# Substitutions in a nanobody against an SsgA family regulator

The target was the SsgA family sporulation/cell division regulator from *Streptomyces buecherae*.

Target sequence: MTTWTDRRTTFVFTPPSDDARAWAFELNALAAHLKREFPGAWTKPEEQLGPGHANGLSFEIRLPDGTWLRGLATQVRADSGAVSVMDATAREAAVLAVSLRDNFVPASNLIEFYSDLGVEIGRGPYPLPAQGSVEEIAAVLQEHLHTVDV

Starting nanobody, numbered sequentially along the chain: QVQLVETGGGLVQTGGSLRLSCKASGRTFFLNPMGWFRQAPGKERDFVAKIRWFSGYITYADSVKGRFTISRDNASNMVYLLMNNLKPEDTAVYYCAALVLPLTPGYRPEDYDYWGQGTQVTVSS

Here is the predicted structure of the unmutated complex.
């Protein structure tokens, strides 16, 4: 049984740590995906995000429950990167996680996740399940929060 | 682009207090964590304190724990460092720093993407 909370954190979704190029990641492809999956999505290219010169895509998407979710995708190298959602509950982050798993990445077993709470204490990344509903993935993310929210 | 500007440094006697402020401007919604480092003459930048923006998680260096307090004001994009019971060894240039959506804990200066210009804190005997 999952104990649900309103705890918010940043969740980050990445390719497998042993295959950083597994997504063949392109920011414009992500923008197209978000607009297709989330009607009314806003995207904005971000250039020169810091001294590391990463390019990115900021976005806002409206979830099925009407909540707006804010995120940033970053590109560290030509075909690798990460997609994050800020100030999200486990349920909110799971909506994007399942969308990426099922409709963006080349295969359903190519996502790992972090949270900023987990990173703070040296925990992660963890595999995102290759199967499961939004609710089941939300439960995985919620259990992660219970283990790292110290 | 993001700009960080520190204020509040100065000269203070041992046992005194200062409050440093860091104003973040520009597209700041993705900065997480934000924090403070300090650099004494001839030394490397050392971690002082940090705050995770949305979760609220706070971490201090052992040398300042119990004396310094980090806090934030989300509405104004301000991060503060209240420094109490200051000692001569706290003398340093204090830097505000911010990380763009990191996959690191954020304890090392090289982890951070944005830096302020620094503000001098001098603690006299």
């Amino acid at each position: 049984m999952t104990t649900w909370t309103d705890r918010r954190t940043t969740f980050v979704f990445t390719p497998p740590s042993d295959d950083a190029r597994a997504w063949a990641f392109e920011l414009n492809a992500l923008a197209a995906h978000l607009k297709r999956e989330f009607p009314g999505a806003w995207t904005k290219p971000e250039e020169q995000l810091g001294p590391g010169h990463a390019n990115g895509l900021s976005f806002e998407i409206r979830l099925p429950d009407g909540t707006w979710l804010r995120g940033l995708a970053t590109q560290v190298r030509a075909d690798s990167g990460a997609v994050s959602v800020m100030d999200a509950t486990a349920r909110e982050a799971a909506v994007l996680a399942v969308s990426l798993r099922d409709n963006f990445v080349p295969a359903s077993n190519l996502i790992e996740f972090y949270s900023d709470l987990g990173v703070e204490i040296g925990r992660g990344p963890y595999p995102l399940p290759a199967q499961g509903s939004v609710e089941e993935i939300a439960a995985v993310l919620q259990e992660h929060l219970h283990t790292v929210d110290v | 682009q993001v700009q960080l500007v520190e204020t509040g440094g100065g000269l203070v006697q041992t046992g005194g207090s200062l409050r440093l402020s860091c104003k973040a401007s520009g597209r700041t919604f993705f900065l997480n964590p934000m924090g403070w480092f300090r650099q004494a003459p001839g030394k490397e930048r050392d971690f002082v304190a940090k705050i995770r923006w949305f979760s609220g998680y706070i971490t201090y260096a052992d040398s300042v724990k119990g004396r310094f307090t980090i806090s934030r004001d989300n509405a104004s994009n301000m991060v503060y460092l209240l420094m109490n019971n200051l000692k001569p060894e706290d003398t340093a240039v204090y830097y505000c720093a911010a990380l763009v959506l990191p996959l690191t804990p954020g304890y090392r200066p090289e982890d951070y993407d944005y830096w302020g210009q620094g503000t001098q804190v001098t603690v006299s005997s």

All structures and effects described here were computed predictions, and binding was never measured.

## F29S+F30Y+D113H

In the binder's CDR1, Phe29 lay against target Ser58, Arg70 and Met86, and Phe30 against target Leu49 and Leu72. Asp113 in CDR3 grazed target Gly50 and Pro51. Predicted binding was much weaker than for the starting design, which remained the baseline. The variant could not be placed reliably. Removing one aromatic ring and making another more polar may have disrupted packing, but the substitutions were not separated.

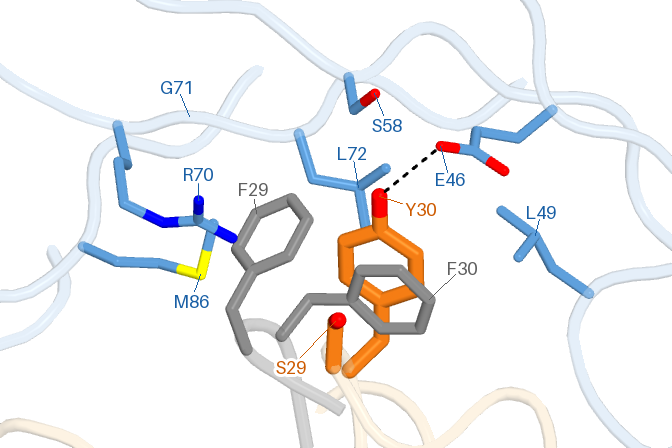
F30Y and F29S near target Leu49, Ser58, Arg70, Leu72 and Met86, with old side chains gray, new ones orange and target residues blue. The close-ups each come from a single predicted structure, whose polar contacts are dashed; the description keeps to bonds found in a majority of the models.

## N32T+L103F+T104G

Asn32 in CDR1 hydrogen-bonded to target Asp116. In CDR3, Leu103 rested on target Val12 and Tyr114, while Thr104 brushed target Val119. The result was a large predicted loss, with no dependable binding geometry. A shorter polar side chain, a bulkier ring or a more flexible loop could each have contributed.

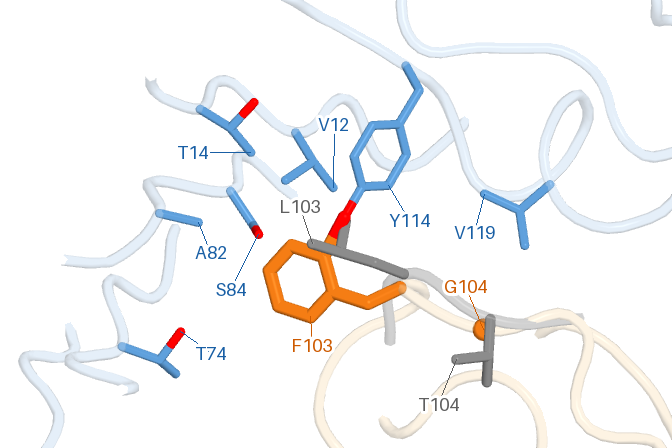
L103F and T104G beside target Val12, Tyr114 and Val119.

## P105R

Pro105 in CDR3 sat against Val119 in a target helix. Arginine here was predicted to strengthen binding, and the variant became the baseline. Arg105 formed a hydrogen bond to the backbone of target Glu120. The benefit probably came from a long side chain able to donate hydrogen bonds, which proline cannot do, and from positive charge near an acidic helix.

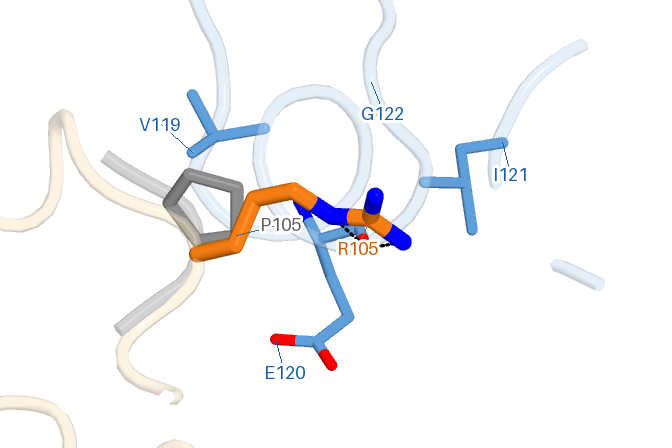
P105R with target Val119, Glu120, Ile121 and Gly122.

## F30G

This substitution removed the CDR1 ring that covered target Leu49 and Leu72. The predicted effect was strongly negative. Gly30 only skimmed target Met86, and binder Arg27 lost its contacts with target Lys44 and Ser58. Glycine probably left the hydrophobic surface uncovered and loosened the surrounding loop.

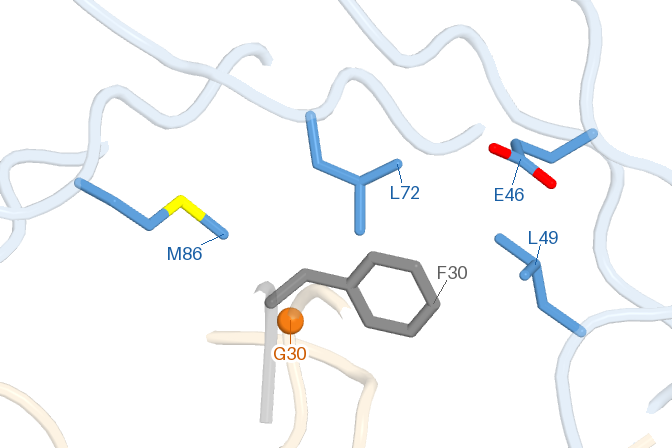
F30G near target Glu46, Leu49, Leu72 and Met86.

## K50I+S55D+Y57F

In CDR2, Lys50 formed a salt bridge with target Glu120, and Tyr57 lay on target Leu117 and Glu120. Ser55 made a backbone hydrogen bond with target Arg7 and touched target Thr9 and Leu117. Predicted binding fell sharply, and no reliable complex emerged. Removing a positive charge and adding a negative one plausibly made the loop a poorer match for the acidic helix.

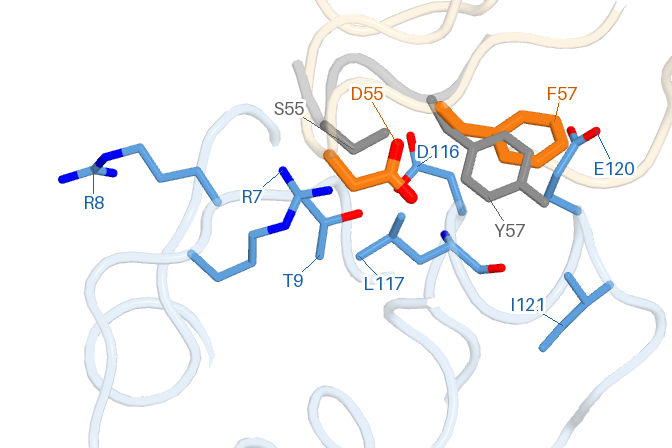
S55D and Y57F, overlaid on the baseline pose, near target Arg7, Asp116, Leu117 and Glu120.

## F30I

A branched aliphatic side chain replaced binder Phe30, the partner of target Leu49 and Leu72. Predicted binding was weaker. Ile30 contacted target Met86 instead of either leucine, and binder Phe29 left target Ser58. Hydrophobicity alone apparently could not replace the reach and flat face of the ring.

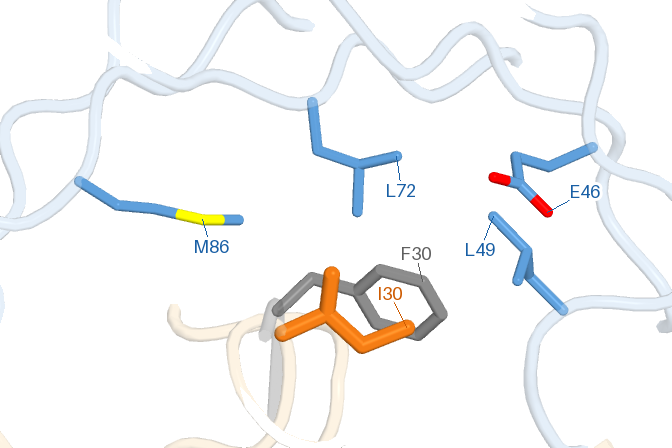
F30I among target Glu46, Leu49, Leu72 and Met86.

## T104K+Y114Q

In CDR3, Thr104 had marginal contact with target Val119, and the binder's Tyr114 hydrogen-bonded to the backbone of target Gln48 and Gly50. The pair produced a predicted loss. Lys104 stayed as peripheral as threonine had been, whereas Gln114 made no lasting contact. The missing tyrosine bonds were the likelier cause, although neither substitution was tested alone.

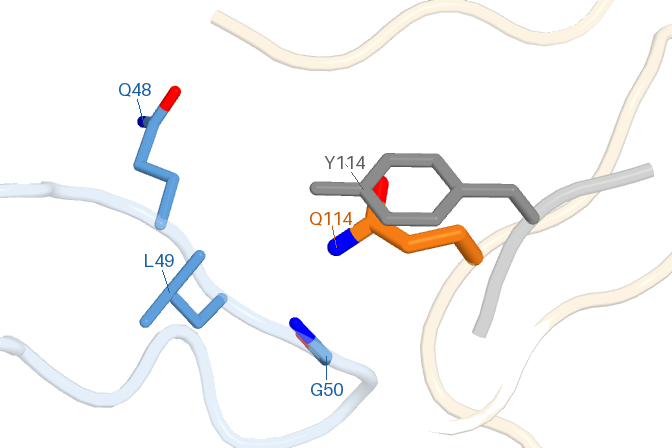
Binder Y114Q beside target Gln48, Leu49 and Gly50.

## F30V

Valine took the place of binder Phe30, which lay over target Leu49 and Leu72. It was predicted to weaken binding greatly. Val30 touched target Leu72 and Met86 but missed Leu49. Isoleucine had cost less than either valine or glycine, which suggested that this position rewarded side-chain bulk.

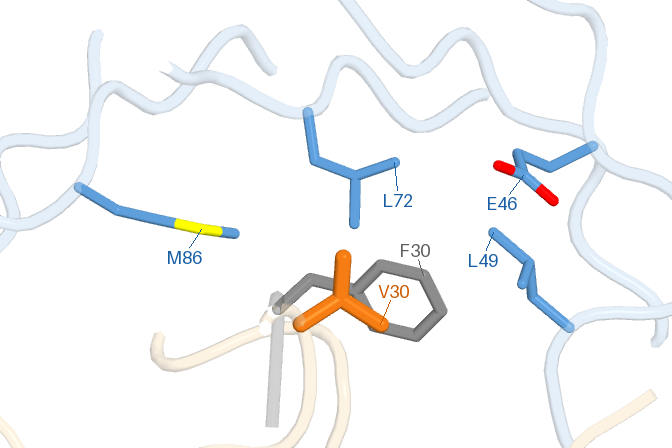
F30V with target Glu46, Leu49, Leu72 and Met86.

## F54K+L103F+T104W

Phe54 in CDR2 rested against target Met86 and Asp87. In CDR3, Leu103 contacted target Val12 and Tyr114, and Thr104 grazed target Val119. A large predicted loss followed, and the binder's placement was uncertain. Lysine may have sacrificed aromatic packing, or the two larger CDR3 residues may have crowded the interface.

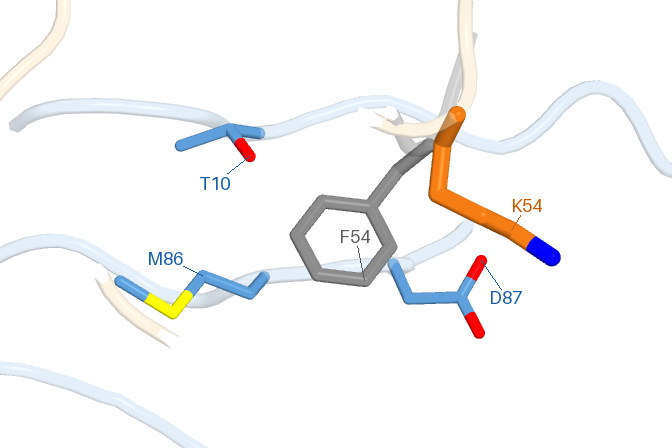
F54K near target Thr10, Met86 and Asp87.

## F29S

Binder Phe29, which contacted target Ser58 and Arg70 in the baseline, was changed to serine on its own. Predicted binding was much weaker. Ser29 held no stable contact, and the neighboring Phe30 shifted from target Leu49 to Ser58. In this background, the rearrangement apparently did not make up for the missing ring.

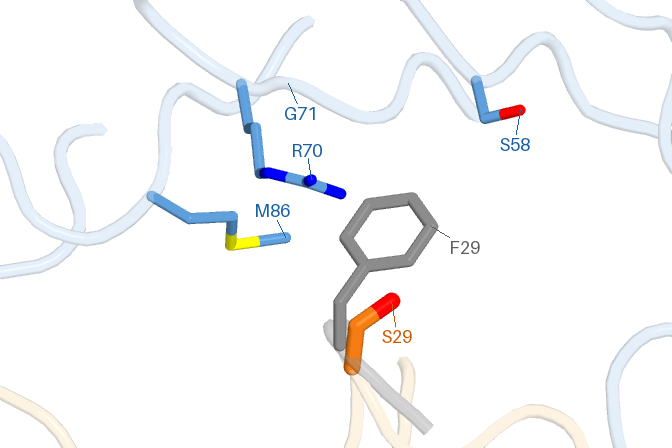
F29S beside target Ser58, Arg70, Gly71 and Met86.

## N32L

Asn32 in CDR1 hydrogen-bonded to target Thr10 and Asp116. Leucine, similar in size but nonpolar, had a strongly negative predicted effect. It settled against target Met86, while binder Arg27 exchanged its salt bridge with target Glu46 for one with Glu60. The amide's hydrogen bonds had probably helped to position the whole loop.

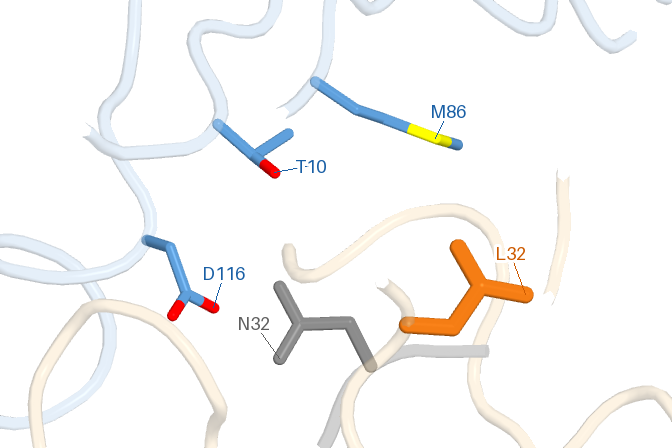
N32L with target Thr10, Met86 and Asp116.

## N32Q+F54Y+S55R

Binder Asn32 bonded to target Thr10 and Asp116. In CDR2, Phe54 lay on target Met86 and Asp87, and Ser55 met target Arg7, Thr9 and Leu117. The predicted effect was negative. Gln32 kept only the Thr10 bond, and Tyr54 left Met86 while gaining Thr9 and a bond to the Asp87 backbone. Arg55 paired with target Asp149 but approached the positively charged Arg7. That repulsion and the lost contacts may have outweighed the new interactions.

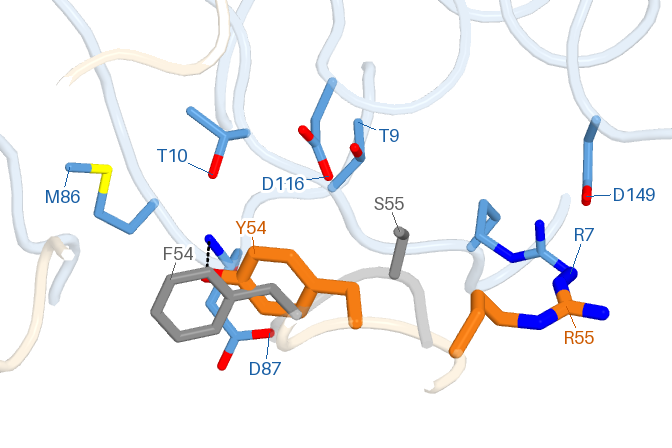
F54Y and S55R near target Arg7, Thr9, Met86, Asp87 and Asp149.

## Y57Q+T59V+Y112H

In CDR2, Tyr57 covered target Leu117 and Glu120, and Thr59 hydrogen-bonded to the same glutamate. Tyr112 in CDR3 lightly touched target Pro51. Together the substitutions gave a large predicted loss and no trustworthy pose. Removal of the Tyr57 ring from the helix was one plausible cause, though no contacts were available to confirm it.

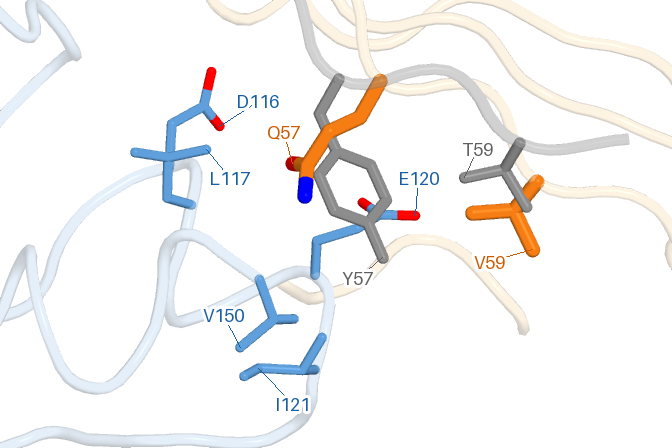
Y57Q and T59V beside target Leu117, Glu120 and Ile121.

## K50Y+P102Q+Y114L

Lys50 in CDR2 paired with target Glu120. In CDR3, Pro102 sat on target Thr10 and Asp116, and binder Tyr114 bonded to the backbone of target Gln48 and Gly50. The variant was predicted to bind far more weakly, and its orientation was unresolved. It probably suffered from some combination of lost charge pairing, lost hydrogen bonds and a less rigid loop.

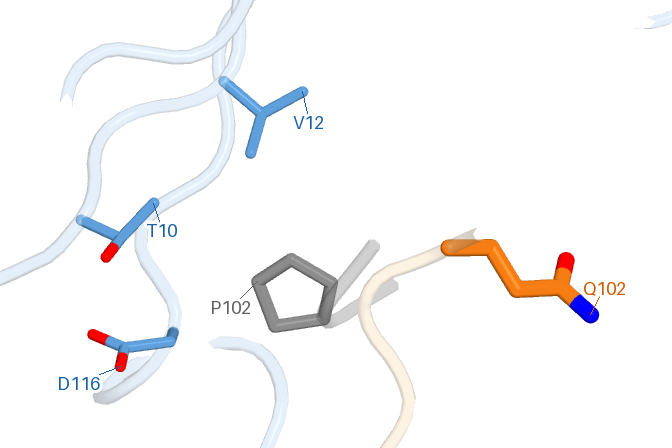
P102Q, superimposed on the baseline pose, with target Thr10, Val12 and Asp116.

## W53I+T59V

Trp53 in CDR2 had no persistent target contact, while binder Thr59 hydrogen-bonded to target Glu120. Predicted binding was stronger, and both substitutions joined P105R in the baseline. Ile53 likewise made no steady contact, and Val59 only brushed Glu120. The contacts did not explain the gain, but they indicated that the Thr59 bond was dispensable here.

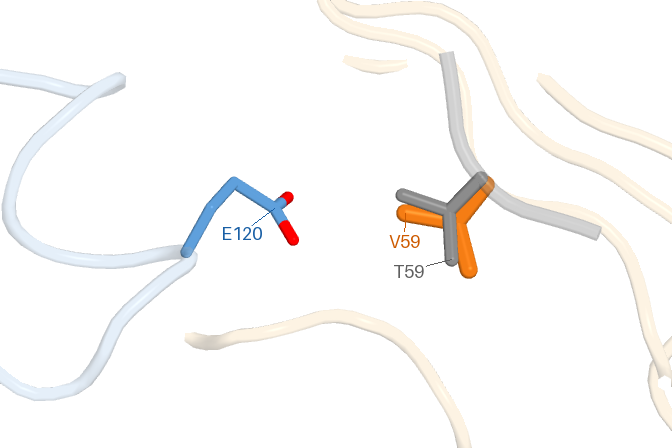
T59V next to target Glu120.

## F29S+P33I+Y107E

In CDR1, Phe29 lay against target Ser58 and Arg70, and Pro33 had no regular target partner. Tyr107 in CDR3 grazed target Glu120. The combination yielded a predicted gain and became the baseline. Ser29 retained contact with Arg70, while binder Phe30 moved from target Leu49 and Leu72 to Ser58 and Gly71. Target Asp116 now bonded to binder Ser55 in place of Asn32. Ile33 made no steady contact, and Glu107 sat near the like charge of Glu120.

F29S alone had caused a large predicted loss, so its effect appeared to depend on context. Replacing Pro33 may have allowed CDR1 to repack, but no variant isolated that change.

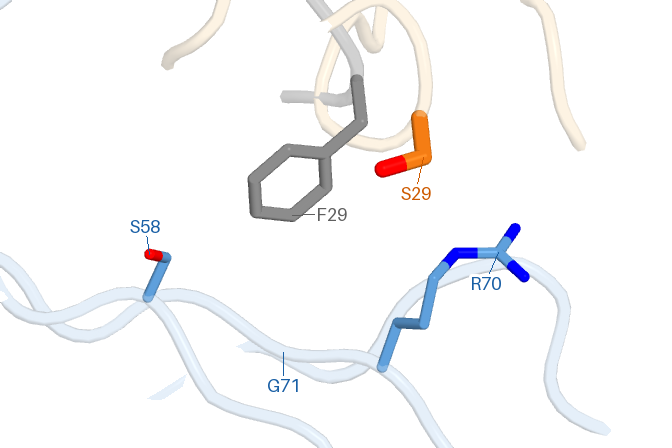
F29S with target Ser58, Arg70 and Gly71.

## P102W+D113N

In CDR3, Pro102 rested on target Thr10 and Val12, and Asp113 hydrogen-bonded to the backbone of target Gly50. The predicted effect was strongly negative. Asn113 preserved that bond, but Trp102 lay on a different patch, target Pro51, Thr74 and Val76. Binder Arg105 also lost a salt bridge that it made with target Glu120 in the baseline. The bulky indole may have displaced the loop, although D113N could have contributed.

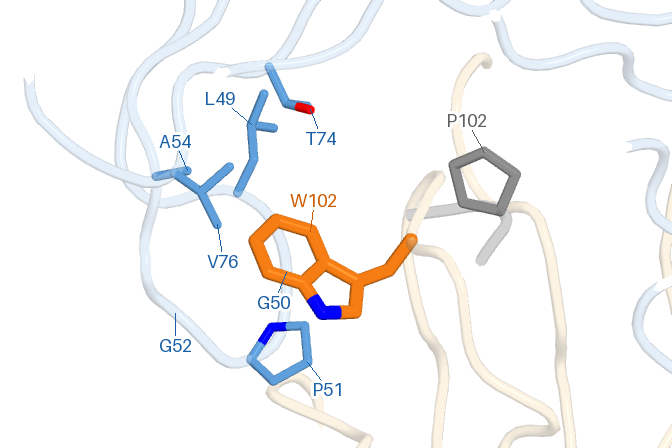
P102W near target Pro51, Thr74 and Val76.

## F54K+S55E+Y57D

In CDR2, Phe54 contacted target Met86 and Asp87, and Tyr57 contacted target Leu117 and Glu120. Between them, Ser55 bonded to target Arg7 and Asp116 and touched Thr9 and Leu117. Predicted binding was far weaker. Lys54 and Asp57 made only glancing contacts, and Glu55 bonded to Thr9 but lay close to Asp116. The likely costs were the loss of two aromatic surfaces and repulsion from the acidic helix.

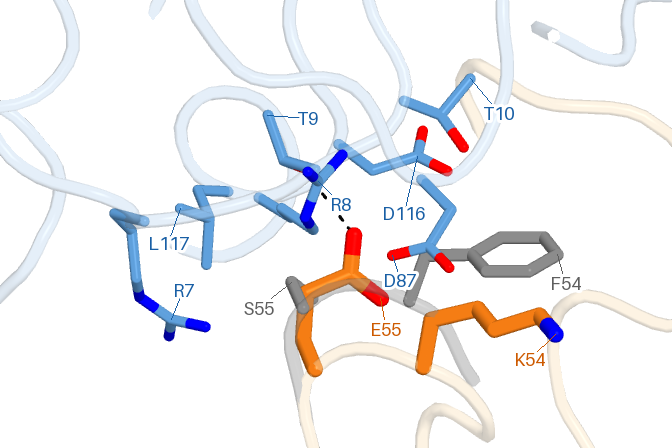
S55E and F54K among target Arg7, Thr9, Asp87, Asp116 and Leu117.

## F29S+P33I+W53I+T59V+P105R+Y107E

The best design carried these six substitutions. Its interface was modelled with confidence, and its predicted binding was much stronger than that of the starting nanobody.

Final sequence: QVQLVETGGGLVQTGGSLRLSCKASGRTSFLNIMGWFRQAPGKERDFVAKIRIFSGYIVYADSVKGRFTISRDNASNMVYLLMNNLKPEDTAVYYCAALVLPLTRGERPEDYDYWGQGTQVTVSS

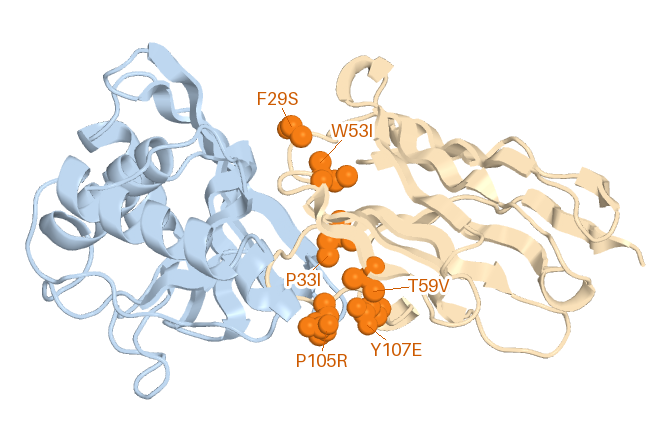
The whole final complex, with the target pale blue, the binder pale orange and side chains that differ from the start as orange spheres.

## What the predictions favored

Along the target helix bearing Asp116 and Glu120, the predictions favored positive charge and hydrogen-bond donors. Binder Lys50, Arg52 and Arg105 all paired with Glu120 in the best design, and P105R was the only substitution to give a predicted gain alone. Both variants that added acidic residues to CDR2 fared badly, although Glu107 in CDR3 was tolerated in combination.

On the target's strands, the predictions favored a large aromatic residue at binder position 30, where glycine, valine and isoleucine all fell short. They also favored a short polar amide at position 32, near target Thr10, over leucine. Serine at position 29 was acceptable only in the later combination.

Evidence from combined substitutions, which was less direct, supported keeping the binder's aromatic Phe54 and Tyr57 on target Met86 and Leu117 respectively, with a small, neutral Ser55 between them. It also supported compact Pro102 and aliphatic Leu103 against target Val12. Overall, the predictions argued against shrinking Phe30, making position 32 nonpolar, acidifying CDR2 or enlarging the CDR3 residues that met the strands.